The target was a 2'-5' RNA ligase from Sphingomonadales: MNKPIIMTAQLGKADFAWANGLRQRYFPPERNVIDAHITLFHHLPPQALDEVKAAIIGLTSSLPTPEAHLSGLIHLGHGVAYRLHAPDLLALRMELAERFAGLLVAQDQQTPRLHITIQNKVSARESKSLFNQLSAGFEPRRFSIHGIGLHYYLDGPWQTIRTWPFRGS

The starting design was a minibinder of 79 residues: LKLYYLVVNFKVKGMTPEVKKLIDKMEKQWEKSNFDDVLVVVDELKDGSVTVEGTLVFKPEKEEKELEKEVKEVVKKYS

Predicted complex (target, then binder):
Amino acid sequence: MNKPIIMTAQLGKADFAWANGLRQRYFPPERNVIDAHITLFHHLPPQALDEVKAAIIGLTSSLPTPEAHLSGLIHLGHGVAYRLHAPDLLALRMELAERFAGLLVAQDQQTPRLHITIQNKVSARESKSLFNQLSAGFEPRRFSIHGIGLHYYLDGPWQTIRTWPFRGS
Amino acid sequence: LKLYYLVVNFKVKGMTPEVKKLIDKMEKQWEKSNFDDVLVVVDELKDGSVTVEGTLVFKPEKEEKELEKEVKEVVKKYS
């Protein structure tokens, strides 16, 4: 398939259901075309699929699930996300960025703010209100990261290619 | 499907009509995108300066290059 490839960190089942529940509640339904996710790379070339798969297999085969927790909220201007603190996941992302340096679009050349978006494409007033509401009640909590996923970007929706769980000890 | 990304992070001295027109173009381009993670954040500070941070996604490379040029010109003029 000749479509851009997106790489994500895969949420554990319970945290996925929780985050998707928030998207169902707060994301405009006509724009909510994908499930909750943590984006690692927004755009990899489809011609690099085998190279990308090999890198994922190597890392996930030897690494345990990374420690992660939600650390706060991010106001995205017209949306809201939960901030993720996961230093080993970020280190893995940056190692892959070095391996793929010649392949990255401008957005993916930046150090990412790892996050889980629960609302976007609303007014700035609406998103600020939700940000304030959720920030007021926020307590840090563990967040489960199960593995790495690859998806084709289909100009809105995604088509999952494969997921790989972390298998290390 | 080939996509072109424009990442912006700039500050200008005020919300002039030309700055406002640029921001309106950027927000319209952002609204067309179905990516969850692309955004445009505009802040007007107490001293009247304006900050803009965001990522825009384009299908035609020509449109990305044209807006990139306009951003550079406006920032140069008002920064």
């Amino acid at each position: 398939m000749n479509k851009p490839i997106i790489m994500t960190a895969q949420l554990g089942k319970a945290d996925f259901a929780w985050a998707n529940g928030l998207r169902q509640r707060y994301f405009p339904p006509e724009r909510n075309v994908i499930d909750a996710h943590i984006t690692l790379f927004h755009h990899l070339p489809p011609q690099a699929l085998d190279e990308v798969k090999a890198a994922i297999i190597g890392l996930t085969s030897s690494l345990p699930t990374p420690e992660a927790h939600l650390s706060g909220l991010i106001h995205l201007g017209h949306g809201v996300a939960y901030r993720l603190h996961a230093p080993d996941l970020l280190a893995l992302r940056m190692e892959l960025a070095e391996r793929f340096a010649g392949l990255l679009v401008a957005q993916d050349q930046q150090t990412p703010r790892l996050h889980i978006t629960i609302q976007n494409k609303v007014s700035a007033r609406e998103s600020k209100s939700l940000f304030n509401q959720l920030s007021a009640g926020f307590e840090p909590r563990r967040f489960s990261i199960h593995g790495i996923g690859l998806h084709y970007y289909l100009d809105g929706p995604w088509q999952t290619i494969r997921t790989w769980p972390f298998r290390g000890s | 499907l080939k996509l072109y990304y424009l990442v912006v992070n700039f500050k200008v001295k005020g919300m002039t009509p030309e700055v406002k027109k640029l921001i309106d173009k950027m927000e319209k381009q952002w609204e067309k995108s179905n990516f969850d993670d692309v955004l445009v954040v505009v802040d007007e500070l107490k001293d009247g300066s304006v900050t803009v941070e965001g990522t825009l996604v384009f299908k035609p490379e020509k449109e990305e290059k044209e807006l990139e040029k306009e951003v550079k010109e406006v920032v140069k003029k008002y920064s």

The site had a polar center, formed by the target's T39, H42, T117 and N120 and approached by the binder loop carrying D36 and D37. The target's basic residues R23, R31 and R113 paired with acidic binder side chains. The binder's N-terminal segment and first strand lay against target P4, H43, Y153 and V105 to Q107, while its first helix met target H78 and K121, and its second strand met target L76. Every complex here was modeled, and every binding outcome is a prediction from those models rather than a measurement.

## Step 1: D37->R

With D37->R, predicted affinity fell sharply, and the starting design remained the current lead. The loop aspartate had hydrogen-bonded to target T39 and T117 and rested against H42. The variant could not be placed reliably on the target. A long, positive side chain probably fits poorly where a short carboxylate accepted hydrogen bonds from threonines.

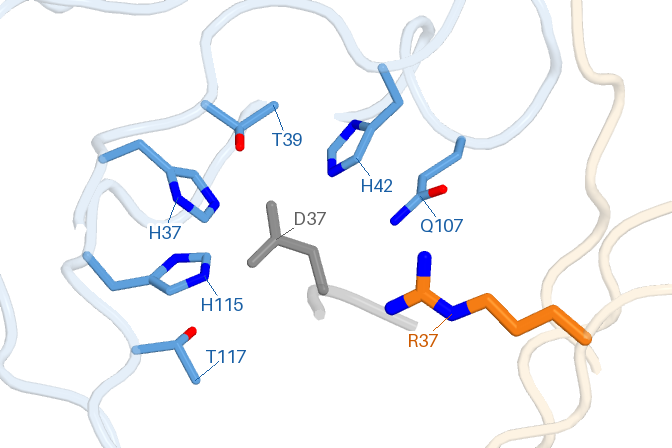
D37->R overlaid on the earlier pose, with the old side chain in gray, the new one in orange, and target residues including T39, H42 and T117 in blue. Here and below, any dashes link polar atoms that lie close in one sampled model; a bond that most other predictions lack is treated as absent in the text.

## Step 2: Y5->R and D36->S

Together, Y5->R and D36->S were predicted to impair binding and were dropped. Y5, on the first strand, had hydrogen-bonded to target H43 and lain against H43 and V105. D36 had formed a salt bridge with target R23, touched F27 and I34, and bonded to N120 through its backbone. No dependable pose emerged. Losing either the aromatic ring or the negative charge could explain the decline.

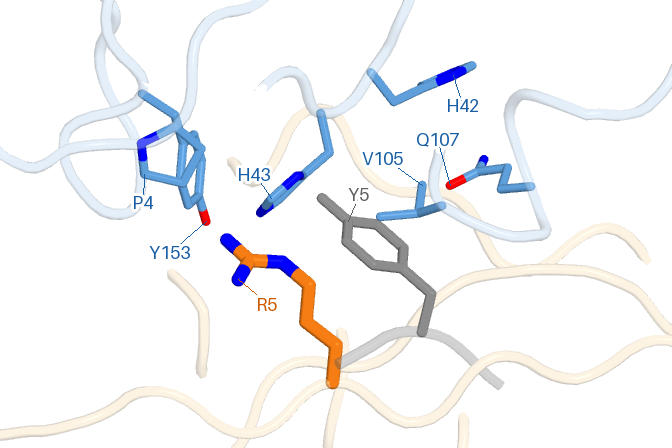
Y5->R beside target H42, H43, V105 and Q107.

## Step 3: S33->D and L39->M

The pairing of S33->D with L39->M was predicted to be neutral and was not kept. In the loop, D33 retained the serine's backbone hydrogen bonds to target R31 and K121 and added a salt bridge to K121. On the second strand, methionine touched target L76 as leucine had. A new salt bridge need not bring a net gain, perhaps because both charges must shed water to form it.

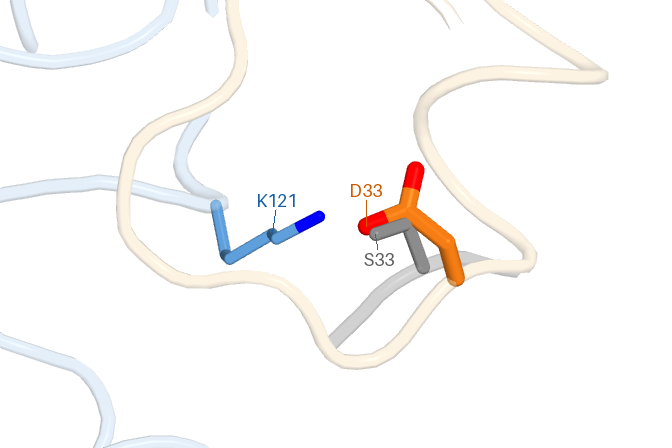
S33->D with target K121.

## Step 4: L3->I and D37->P

The variant carrying L3->I and D37->P was far inferior by the score, with no trustworthy placement. L3 had nestled against target H43 and Y153. Proline cannot supply the aspartate's hydrogen bonds to target T39 and T117, and it restricts the backbone. That makes it a plausible cause, although the reshaped side chain at position 3 may also have mattered.

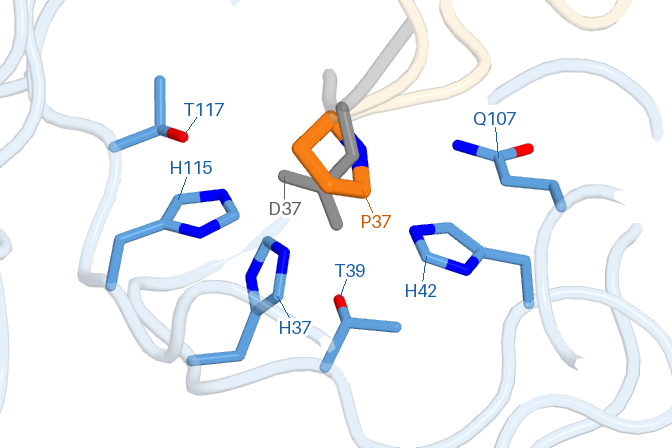
D37->P among target T39, H42, H115 and T117.

## Step 5: L1->I and E31->M

Combining L1->I with E31->M was computed to be strongly unfavorable. L1 had made a backbone-to-backbone hydrogen bond with target N2 and touched P4, Y153 and D155. E31, on the first helix, had held target R31 through a salt bridge and a backbone hydrogen bond. Methionine cannot preserve that charge pair, but with an uncertain pose and simultaneous edits, the cause stayed open.

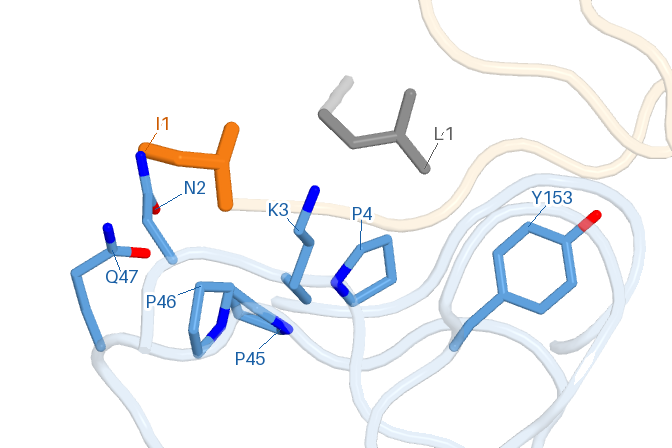
L1->I superimposed on the earlier pose, near target N2, P4 and Y153.

## Step 6: W30->D

W30->D left predicted affinity about level, so the current lead stood. The helix tryptophan had leaned on target H78 and K121. Aspartate kept only the backbone hydrogen bond to K121, and binder V7 lost its contact with target Q107. The large indole was apparently contributing little overall, despite its contacts.

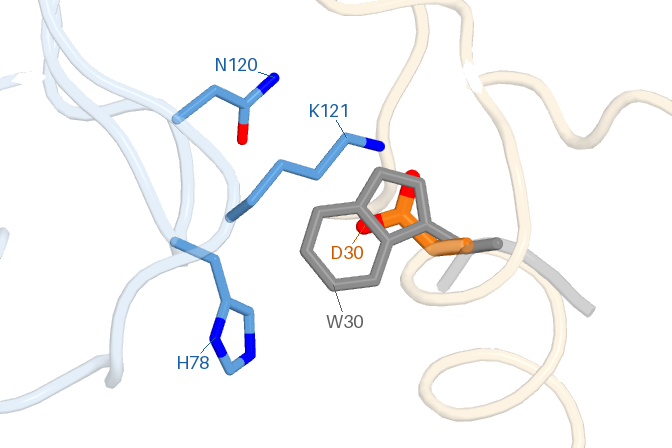
W30->D next to target H78, N120 and K121.

## Step 7: W30->F

W30->F was predicted to improve binding greatly, and this variant became the current lead. Phenylalanine preserved the contacts with target H78 and K121, including the backbone hydrogen bond, and also reached N120. Binder V41 gained a contact with target G77.

Since tryptophan had done no better than aspartate, hydrophobic bulk alone is an unlikely explanation. The smaller ring may settle into a space that the indole could occupy only at some cost.

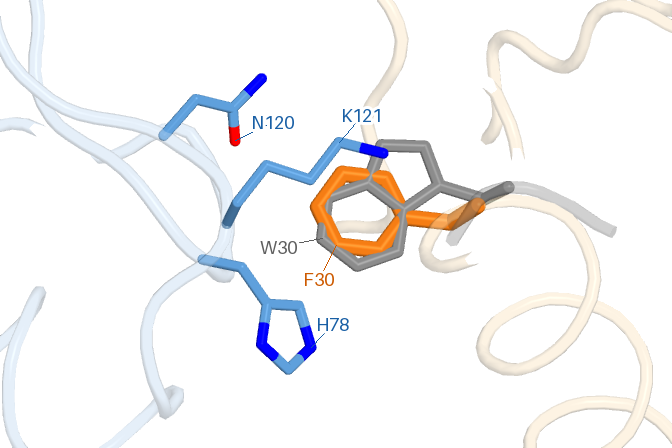
W30->F next to target H78, N120 and K121.

## Step 8: L39->F

On the new lead, L39->F was predicted to be neutral and was set aside. L39 now only grazed target L76 and R113. Phenylalanine merely brushed L76, and binder V41 lost its contact with target G77. This strand position seemed too loosely engaged for a larger side chain to help.

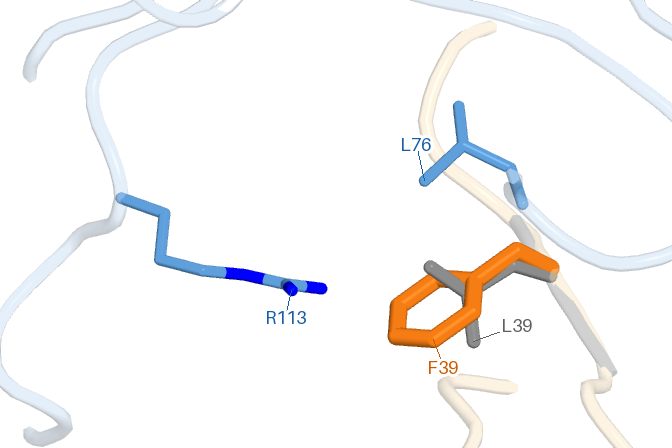
L39->F near target L76 and R113.

## Step 9: E31->R and T55->H

Predicted affinity fell steeply when E31->R and T55->H were made together, and the binder's position became uncertain. E31 had paired with target R31 and made backbone hydrogen bonds to R31 and K121. T55, on the third strand, had touched target Q107. Arginine at position 31 would probably be repelled by those basic neighbors, though the bulkier histidine at 55 could share the blame.

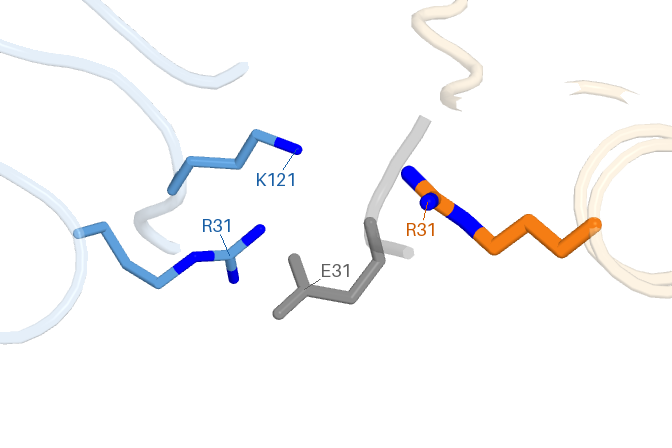
E31->R overlaid on the earlier pose, with target R31 and K121.

## Step 10: D37->I

D37->I was predicted to be highly deleterious. In the current lead, D37 sat against target H42 and hydrogen-bonded to it, whereas the variant yielded no convincing complex. Isoleucine's side chain cannot make that bond. Read alongside the arginine and proline variants, this suggests that the polar center suits a compact hydrogen-bond acceptor.

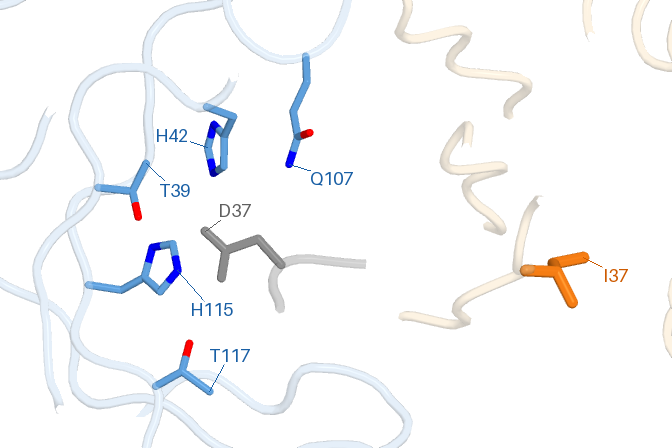
D37->I placed on the earlier pose, among target T39, H42 and T117.

## Step 11: D36->Y

By the score, D36->Y was far inferior to the current lead. The aspartate had formed a salt bridge with target R23, touched I34 and bonded to N120 through its backbone. Tyrosine's contacts could not be modeled with confidence. It removes the charge and adds bulk, and because the serine variant in step 2 also lacked that charge, loss of the R23 pairing is a plausible common cause.

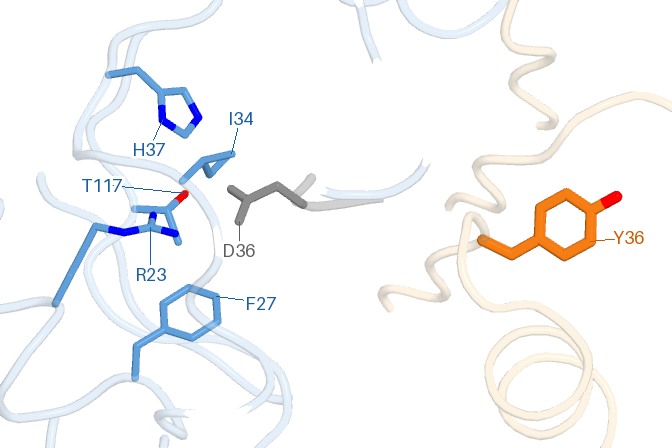
D36->Y superimposed on the earlier pose, beside target R23, F27 and I34.

## Step 12: L3->T

L3->T was predicted to impair binding severely. Leucine had covered the rings of target H43 and Y153, and no reliable pose was found with threonine. This shorter, more polar residue probably cannot span that surface. Like the isoleucine in step 4, it branches next to the backbone, so shape may matter here as well as hydrophobicity.

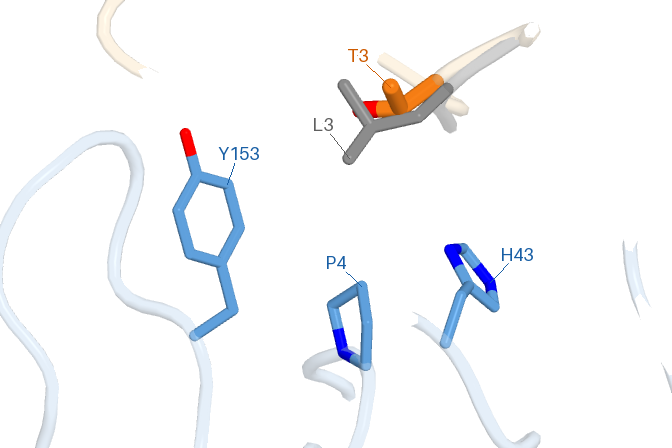
L3->T laid over the earlier pose, with target P4, H43 and Y153.

## Step 13: Y5->F and V41->K

Predicted affinity rose with Y5->F and V41->K, and both edits joined F30 in the current lead. F5 gave up the tyrosine's hydrogen bond to target H43 but still lay against H43 and V105, and now met H42 and Q107 too. On the second strand, K41 kept valine's contact with target G77 and traded the one with L76 for a hydrogen bond to the backbone of H75.

Elsewhere, binder L3 gained a backbone hydrogen bond to target H43, binder T55 hydrogen-bonded to target Q107, and binder L1 lost contact with target Y153. The gain could reflect a better-seated ring, lysine's reach to a backbone carbonyl, or both, since neither edit was tried alone.

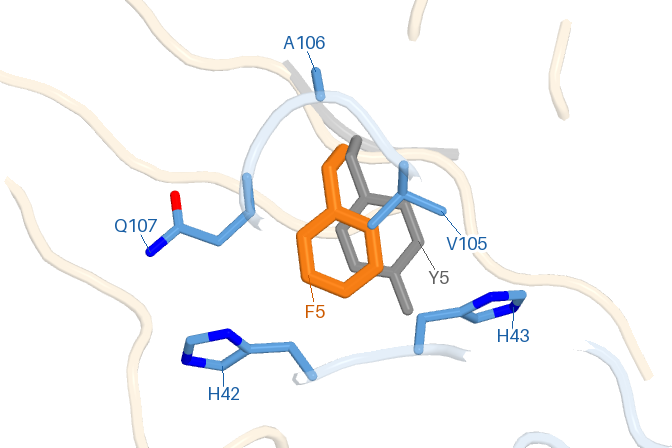
Y5->F among target H42, H43, V105 and Q107.

## Step 14: K32->R

K32->R made no appreciable difference to predicted affinity and was not carried forward. Neither residue at this helix position kept a lasting contact with the target, consistent with a swap that preserved the charge and left the interface alone.

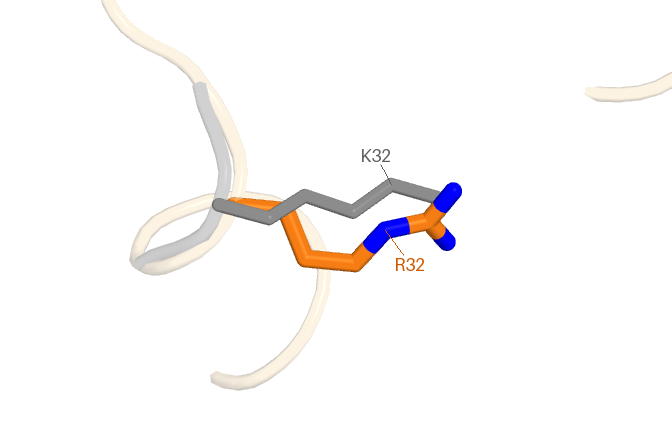
K32->R, with no target residue near enough to be drawn.

## Step 15: L1->F and K59->R

L1->F with K59->R was predicted to be neutral, leaving the current lead unchanged. F1 kept leucine's backbone pairing with target N2 and its contacts with K3 and P4, adding further backbone hydrogen bonding to N2 and a contact with Y153. In its loop, R59 formed a salt bridge with target D155 just as lysine had. Meanwhile, binder F35 lost a backbone hydrogen bond to target Y153, and binder D37 lost its bond to target T39. These gains and losses may have canceled.

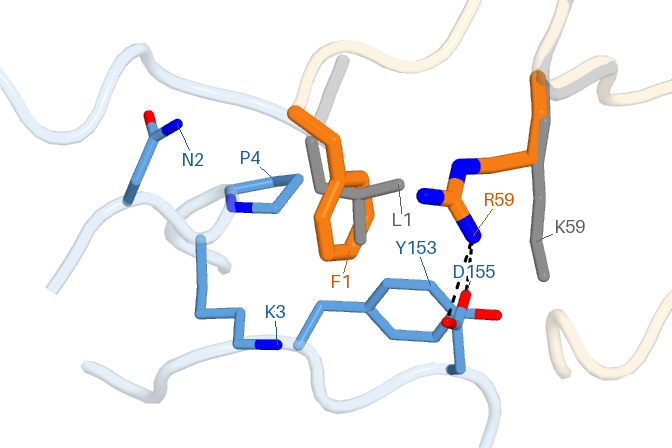
L1->F and K59->R with target N2, K3, P4, Y153 and D155.

## The final design

The best design in the series was that of step 13, carrying W30->F, Y5->F and V41->K. It was far superior to the start by the score, and its interface was modeled with confidence.

Its sequence was: LKLYFLVVNFKVKGMTPEVKKLIDKMEKQFEKSNFDDVLVKVDELKDGSVTVEGTLVFKPEKEEKELEKEVKEVVKKYS

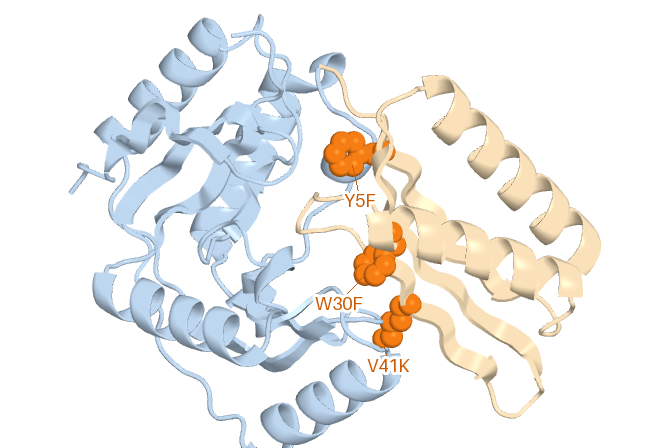
The whole final complex, with the target in pale blue, the binder in pale orange, and side chains that differ from the start as orange spheres.

## What this target wants

The predictions favored an acidic binder loop at the polar center, with D36 pairing with target R23 and D37 hydrogen-bonding to target T39 and H42. Around it they favored well-fitted nonpolar side chains: leucine at position 3 against target H43 and Y153, and phenylalanine at 30 against target H78, N120 and K121. Phenylalanine at 5 and lysine at 41 were favored as a pair. Glutamate at 31, opposite target R31, also looked worth keeping, though it was only ever changed alongside another residue.

The edits tried at binder positions 32, 33, 39 and 59 appeared in variants with little predicted change, as did phenylalanine at 1. The predictions argued most clearly against putting a basic or nonpolar residue at 37, replacing the charge at 36 with a bulky ring, or shortening the leucine at 3 to a polar side chain.